Single substitutions in a minibinder against a hemerythrin domain-containing protein

The target is a hemerythrin domain-containing protein from an unclassified Caballeronia.

Target sequence: MSTVHSPRHPDALDMLEADHRALEQLFDAFDRAGAAAPEHKQSLVQRACELLTIHAIVEEELLYPMAQDALAAQGNIDVDEAYVEHFLMTSLIDRLASLTAGEDGFDATFRMLKEHAGRHVAEEETTLFPELRRAQLDLVTLGARMDARRNALRGRIDETAMTALPH

Starting binder sequence: MPKIIKDFKEIFEEIDPEQEKMFGKIFDNFEDAIKALREAIKKIFSEFLEELKKNPNLSRDERIKIYKKFKRKADKAIEEAVKAIEK

Backbone model:
């Protein structure tokens, strides 16, 4: 829906929010897929899990350390809790990697991931991201670092995912 | 009802040592099950962090071993929650 050459600045938070919107589209497509489309569901889940894995790594390596530093090192409301949320998220992703669409538990596990990820996204967008914007950080430079890191991770995941996520 | 949530937590704590019947109860709805699972995961992760804090000079390999121990607990909790929901 975006067609503008506006001078800006997809910054780090714009990139993360774009990830959130892409994830929501995958969740919505999964909900619409119905019981008769297991191969389609498998593809959607693979894409959602890859997106979330890269997203979480980039947040942990780049965003959260800067957030903790910028918010006065107050052990801060979201950093510890965000790591707990990521621990559950990656555990659900690992579980999904051991399942195939149509198998018992596949849909339920993905719905748990959807519910948990949705909660995490909402907390970031309503609390953490506004605080980071008020801190007036160089989010454009951070975005460039995150993009470079995402590309490196995508290359490595493609190499190993060929053997771990058949489909 | 709080009774179902209480039963889930009691069963989870017992099953942490036994594992197979942690979530033998059927939850009334999906949201209660995921909420209970989140609480269990918070406890597991908190114990993981406490273990690291008590042992600040561990090697990288030793920290990975501890992480895998707690990751297995999380995996078992998820597996049991899924089984309980799908019953």
């Amino acid at each position: 829906m975006s067609t503008v050459h506006s001078p800006r600045h997809p910054d780090a938070l714009d990139m993360l929010e774009a990830d959130h919107r892409a994830l929501e589209q995958l969740f919505d497509a999964f909900d619409r897929a119905g019981a008769a489309a297991p191969e389609h569901k498998q593809s959607l889940v693979q894409r959602a899990c890859e997106l979330l894995t890269i997203h979480a790594i980039v947040e942990e390596e780049l965003l959260y350390p800067m957030a903790q530093d910028a918010l006065a090192a107050q052990g801060n409301i979201d950093v510890d809790e965000a790591y707990v949320e990521h621990f559950l998220m990656t555990s659900l992703i690992d579980r999904l990697a051991s399942l195939t669409a149509g198998e018992d538990g596949f849909d339920a596990t993905f719905r748990m991931l959807k519910e948990h990820a949705g909660r995490h996204v909402a907390e970031e967008e309503t609390t953490l991201f506004p605080e980071l914007r008020r801190a007036q950080l160089d989010l454009v430079t951070l975005g460039a670092r995150m993009d470079a890191r995402r590309n490196a991770l995508r290359g490595r995941i493609d190499e190993t995912a060929m053997t771990a996520l058949p489909h | 009802m709080p009774k179902i949530i209480k039963d889930f937590k009691e069963i989870f704590e017992e099953i942490d040592p036994e594992q197979e019947k942690m979530f033998g109860k059927i939850f009334d709805n999906f949201e209660d099950a995921i909420k209970a699972l989140r609480e269990a995961i918070k406890k597991i992760f908190s114990e993981f962090l406490e273990e690291l804090k008590k042992n600040p000079n561990l090697s990288r390999d030793e920290r990975i071993k501890i992480y895998k121990k707690f990751k297995r607990k999380a995996d078992k909790a998820i597996e049991e929650a899924v089984k309980a929901i799908e019953k």

All structures and binding effects described here are computed predictions, not measurements.

I85K is predicted to render the binder far less potent at binding the target. In the starting design, Ile85 on the binder's third helix rests against target Met112, whereas the lysine mutant cannot be placed on the target with confidence. A charged side chain is probably a poor partner for this nonpolar methionine. The starting design remains the running best.

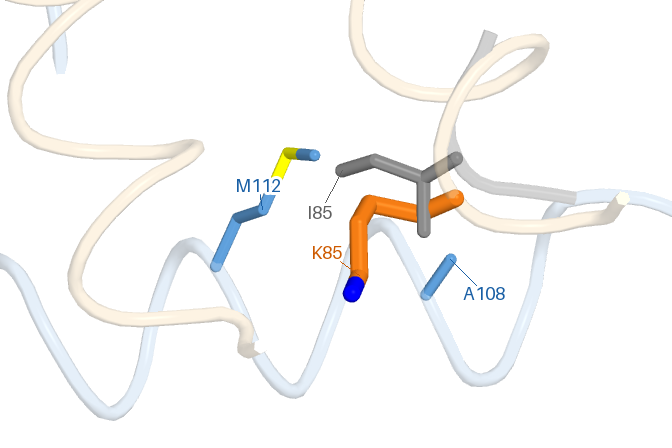
I85K is shown near target Ala108 and Met112, with the old side chain in gray, the new one in orange and target residues in blue. Each close-up shows one of several predicted models, with close polar atoms joined by dashes; a bond that most other predictions lack is treated as absent in the text.

Incorporating K42F is expected to reduce affinity. Lys42, on the binder's second helix, forms a salt bridge with target Glu81 and lies against target Val84. Phenylalanine keeps the valine contact but cannot pair with the glutamate, which suggests that the charge is worth more here than extra nonpolar surface. Lys42 is retained.

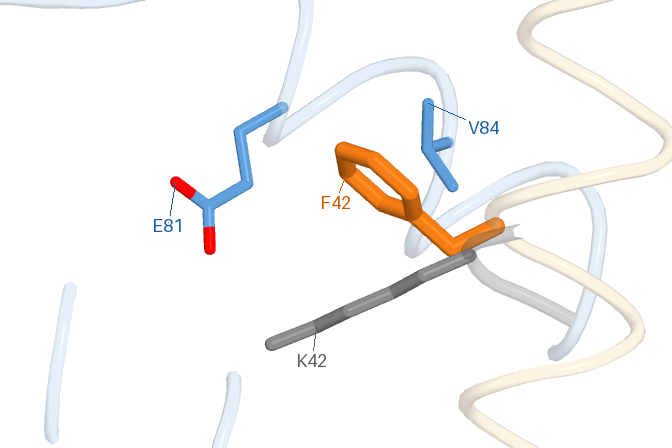
K42F is shown with target Glu81 and Val84.

In the presence of F30G, predicted binding appears greatly diminished. The ring of Phe30, on the binder's second helix, covers target Arg111, Met112 and Glu115, and the mutant yields no reliable bound arrangement. Glycine removes that covering surface and may also loosen the helix, so the substitution is dropped.

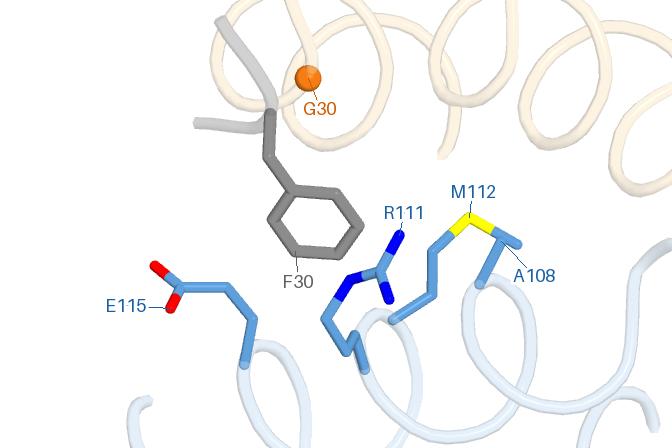
F30G is shown with target Ala108, Arg111, Met112 and Glu115.

In our computational screen, A81L is predicted to weaken binding. Ala81, on the binder's third helix, touches target Met112. Leucine does too, but binder Ile85, one turn along, loses its own contact with the methionine. The larger side chain seems to crowd out a useful neighbor, and alanine stays.

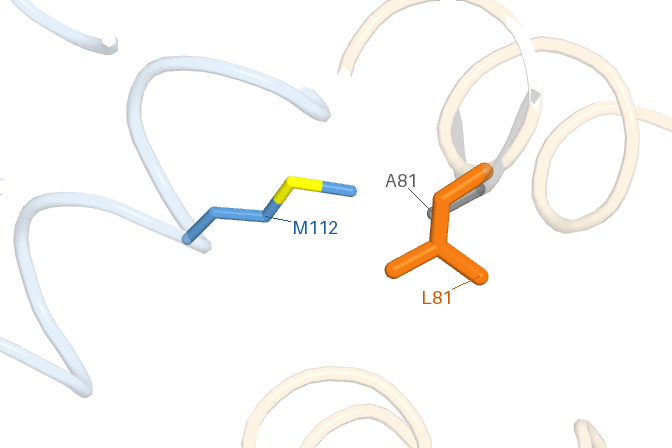
A81L is shown with target Met112.

Here F30Y is examined, and modelled binding is essentially unaffected by it. Tyrosine keeps the binder's contacts with target Arg111 and Met112 while exchanging Glu115 for Ala108. Elsewhere, binder Ile34 reaches target His116 and binder Val82 leaves Met112. Taken with the glycine mutant, this suggests that the ring matters and that an added hydroxyl is tolerated. The running best keeps Phe30.

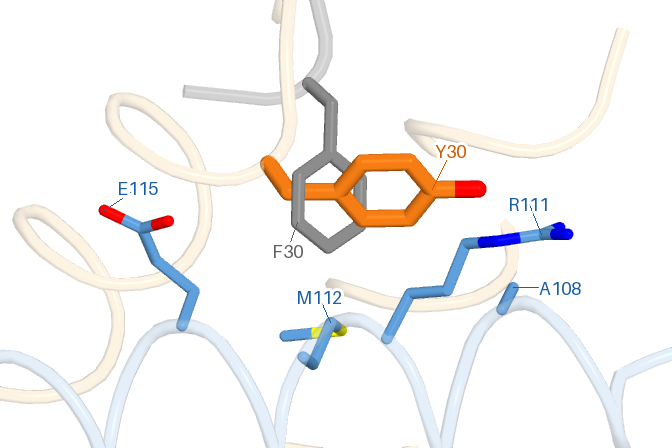
F30Y is shown with target Ala108, Arg111, Met112 and Glu115.

V82A is predicted to render the binder far more potent at binding the target. Val82, on the binder's third helix, presses against target Met112, while alanine only grazes Gly105, Ala108, Thr109 and Met112. New contacts appear on either side: binder Glu79 forms a salt bridge with target Arg95, and binder Ile85 meets target Ala108. The smaller residue, which also favors helices more than valine does, may let this helix settle better against the target. This mutant becomes the running best.

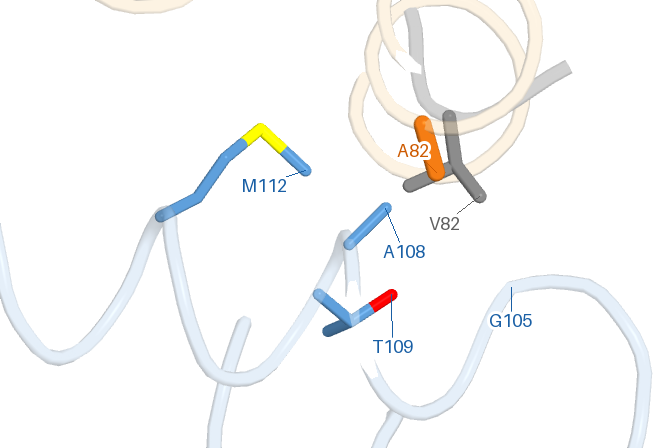
V82A is shown with target Gly105, Ala108, Thr109 and Met112.

Incorporating R38Q is expected to lower affinity. In the running best, Arg38 on the binder's second helix hydrogen-bonds to target His116 and lies against target Arg119, despite their shared positive charge. Glutamine removes that pairing of like charges, hydrogen-bonds to both residues and makes nonpolar contact with target Leu88 and His116. These contacts look favorable and do not explain the loss. Arg38 is kept.

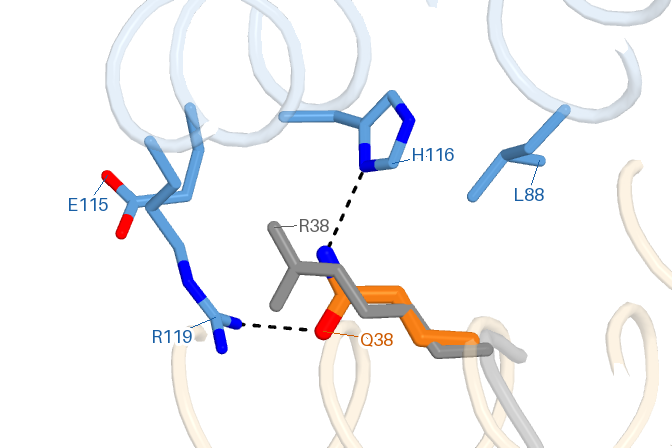
R38Q is shown with target Leu88, Glu115, His116 and Arg119.

In the presence of L52I, predicted binding appears unaffected. Position 52 lies on the binder's second helix, and neither leucine nor isoleucine makes lasting contact with the target. An exchange of similar nonpolar residues outside the interface plausibly changes little, and the running best stands.

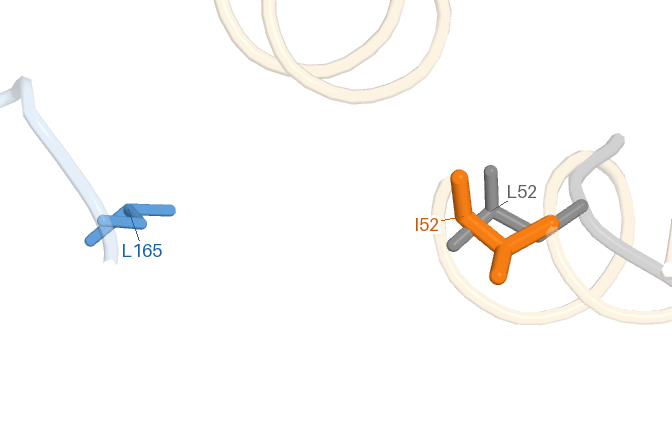
L52I is shown with target Leu165.

In our computational screen, I85W is predicted to weaken binding sharply. Binder Ile85 now contacts target Ala108 and Met112, but tryptophan holds on to neither. Although binder Arg38 gains contact with target Leu88, binder Phe30, Leu37 and Ala81 lose touch with target Glu115, Leu88 and Met112, respectively. Together with the lysine mutant, this points to a site suited to a nonpolar side chain of moderate size. Isoleucine stays.

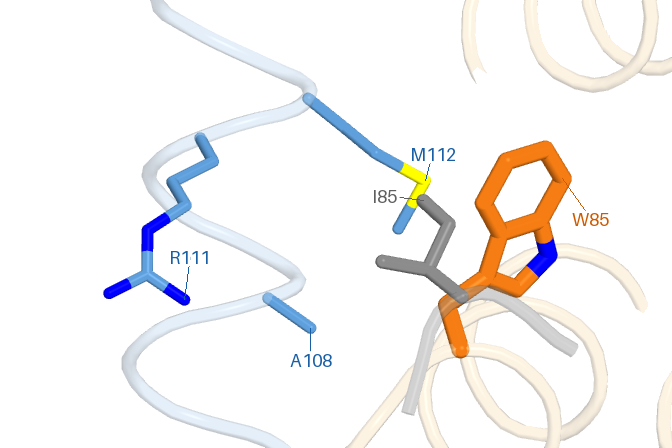
I85W is shown with target Ala108, Arg111 and Met112.

Here L37F is examined, and modelled binding is greatly diminished by it. Leu37, on the binder's second helix, sits against target Leu88, and phenylalanine extends to Leu92, Met112 and His116 as well. Binder Arg38 and Lys71 pick up contacts with target Leu88 and Asp94, respectively. However, binder Phe30 leaves Met112, and Lys71 loses its contact with target Phe87 and its hydrogen bond to Thr90. The ring probably wedges into the interface at the expense of the surrounding fit, and it is not carried forward.

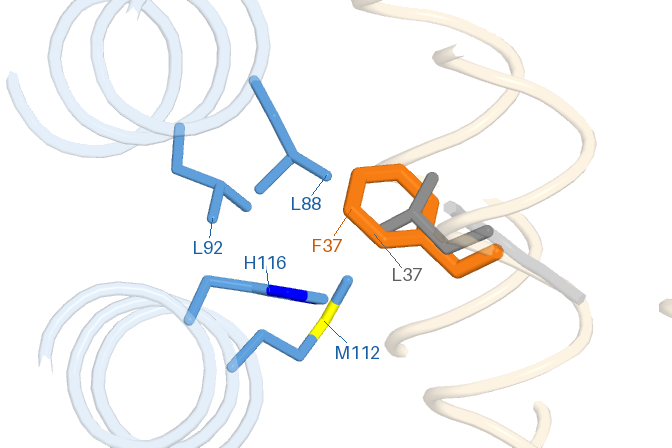
L37F is shown with target Leu88, Leu92, Met112 and His116.

I34L is predicted to render the binder more potent at binding the target. Ile34, on the binder's second helix, contacts target Met112 and Glu115. Leucine keeps only the methionine, and binder Arg38 loses its hydrogen bond to target His116, so the contacts do not account for the gain. Leucine's shape or its stronger preference for helices may contribute. The substitution joins V82A in the running best.

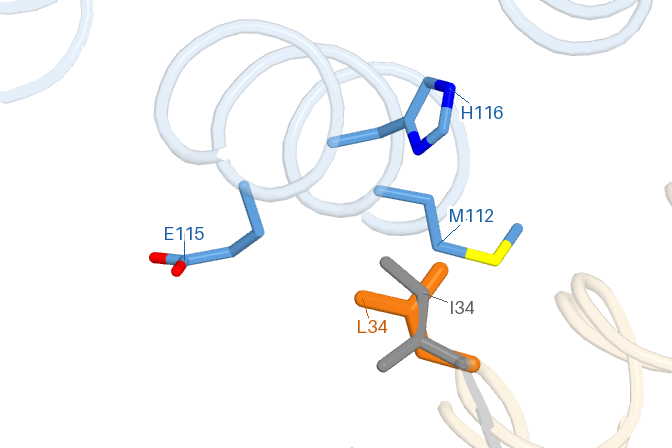
I34L is shown with target Met112, Glu115 and His116.

Incorporating K68R is not expected to alter affinity appreciably. Position 68, on the binder's third helix, keeps its positive charge and has no persistent target contact with either residue. Binder Leu34 touches target Glu115 and binder Arg38 recovers its hydrogen bond to target His116, with no evident benefit. Lys68 is retained.

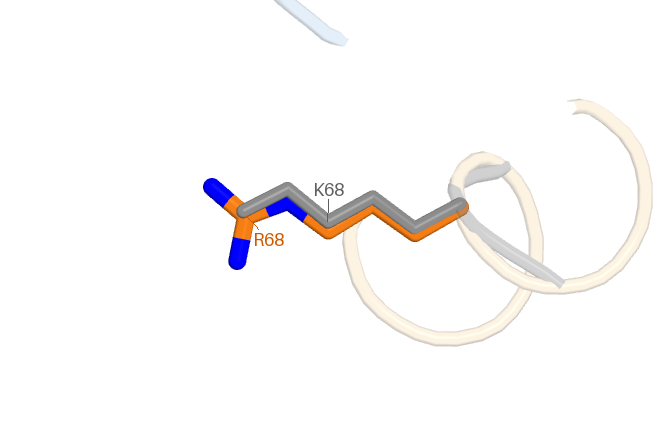
K68R is shown, with no target residue near enough to be drawn.

In the presence of A74R, predicted binding appears severely diminished. Ala74, on the binder's third helix, lies against target Phe87, and the arginine mutant has no dependable modelled position on the target. A space that suits a methyl group beside an aromatic ring probably cannot hold a long, charged side chain. Alanine stays.

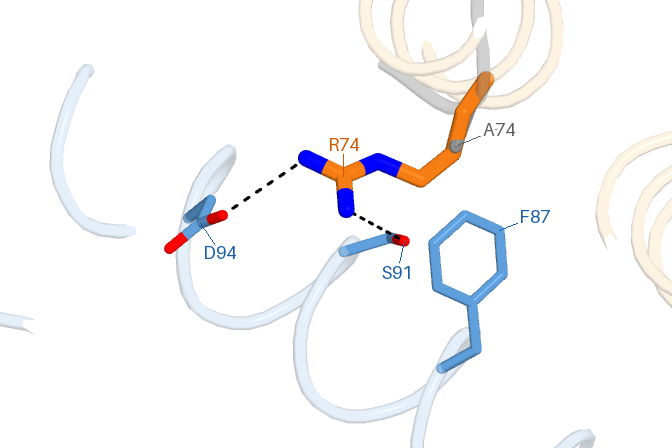
A74R is shown with target Phe87, Ser91 and Asp94.

In our computational screen, I41V is predicted to leave binding about the same. Like isoleucine, valine at this position on the binder's second helix contacts target Phe87 and Leu88. Binder Leu34 also gains contact with target Glu115, and binder Arg38 with Leu88. The shorter branched side chain appears sufficient for this nonpolar patch, but the running best keeps Ile41.

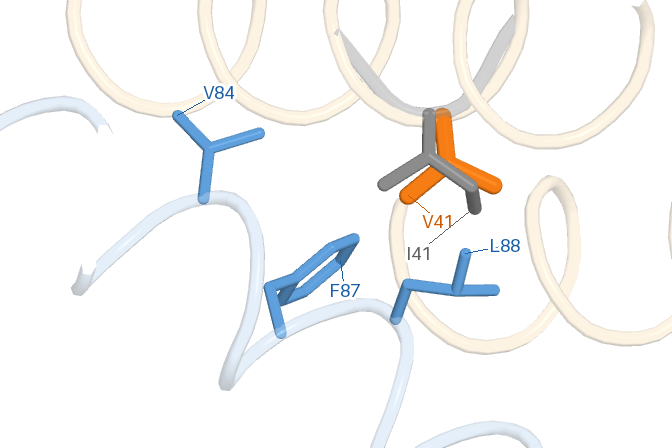
I41V is shown with target Val84, Phe87 and Leu88.

Here I44V is examined, and modelled binding is greatly diminished by it. Both residues, on the binder's second helix, touch target Phe87, and the only contact lost is the packing of binder Lys71 against target Ser91. Losing a carbon may loosen the fit around Phe87 or within the binder, although the contacts hardly explain so large an effect. Ile44 is kept.

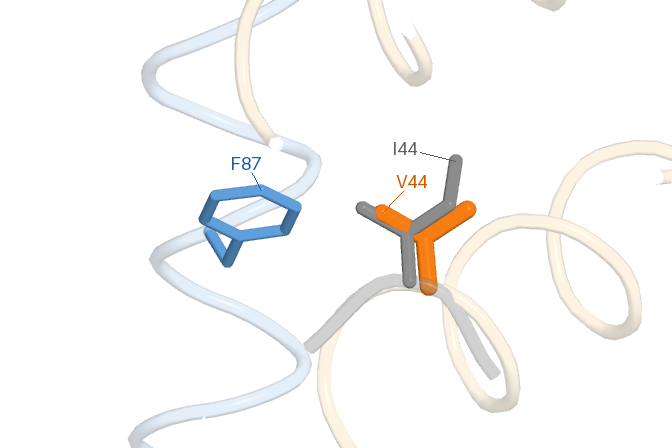
I44V is shown with target Phe87.

F45N is predicted to render the binder far less potent at binding the target. Phe45, on the binder's second helix, spans target Tyr83, Val84 and Phe87, whereas asparagine merely brushes the latter two. Binder Lys71 loses its hydrogen bonds to target Thr90 and Ser91, and binder Asp75 its salt bridge with target Arg95. New contacts of binder Leu34 with target Glu115 and binder Glu86 with target Gly105 do not compensate. A small polar amide is probably unable to cover this largely aromatic patch, and the substitution is dropped.

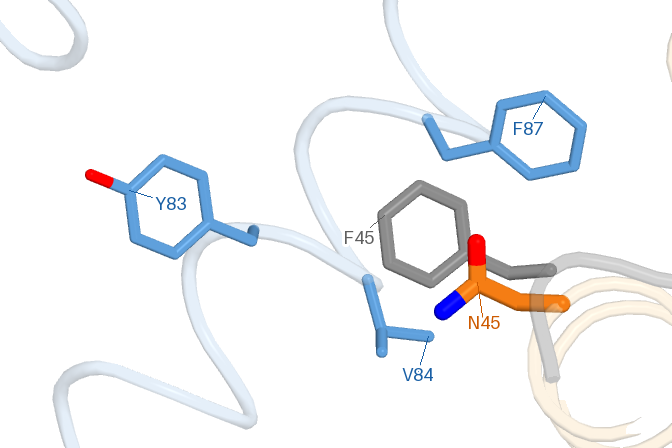
F45N is shown with target Tyr83, Val84 and Phe87.

The best design overall carries V82A and I34L. It is predicted to bind far better than the starting design, with a confidently modelled interface.

Final binder sequence: MPKIIKDFKEIFEEIDPEQEKMFGKIFDNFEDALKALREAIKKIFSEFLEELKKNPNLSRDERIKIYKKFKRKADKAIEEAAKAIEK

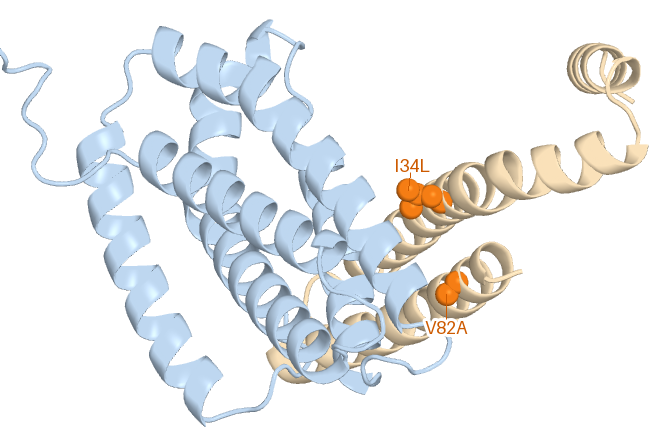
The final complex is shown with the target in pale blue, the binder in pale orange and the side chains that differ from the start as orange spheres.

The predictions favor a binder whose second and third helices fit closely over the nonpolar surfaces around target Phe87, Leu88 and Met112. Around Phe87, they favor an aromatic ring at binder position 45, isoleucine at 44, isoleucine or valine at 41 and a small residue at 74. Around Leu88 and Met112, they favor phenylalanine or tyrosine at binder position 30, leucine at 34 and 37, alanine at 81 and 82, and isoleucine at 85.

Among polar contacts, the predictions favor binder Lys42 opposite target Glu81, and arginine over glutamine at binder position 38. The final model also pairs binder Lys71 with target Asp94 and binder Asp75 and Glu79 with target Arg95, and sets binder Tyr67 and Ile78 against target Phe87 and Leu88, respectively, although none of these binder residues was varied. The changes to avoid, according to the predictions, are added bulk at binder positions 37, 81 and 85, long charged side chains at 74 and 85, loss of the ring at 30 or 45, and shortening at 44. Across these mutants, a side chain's fit with its neighbors seems to matter more than how many target residues it touches.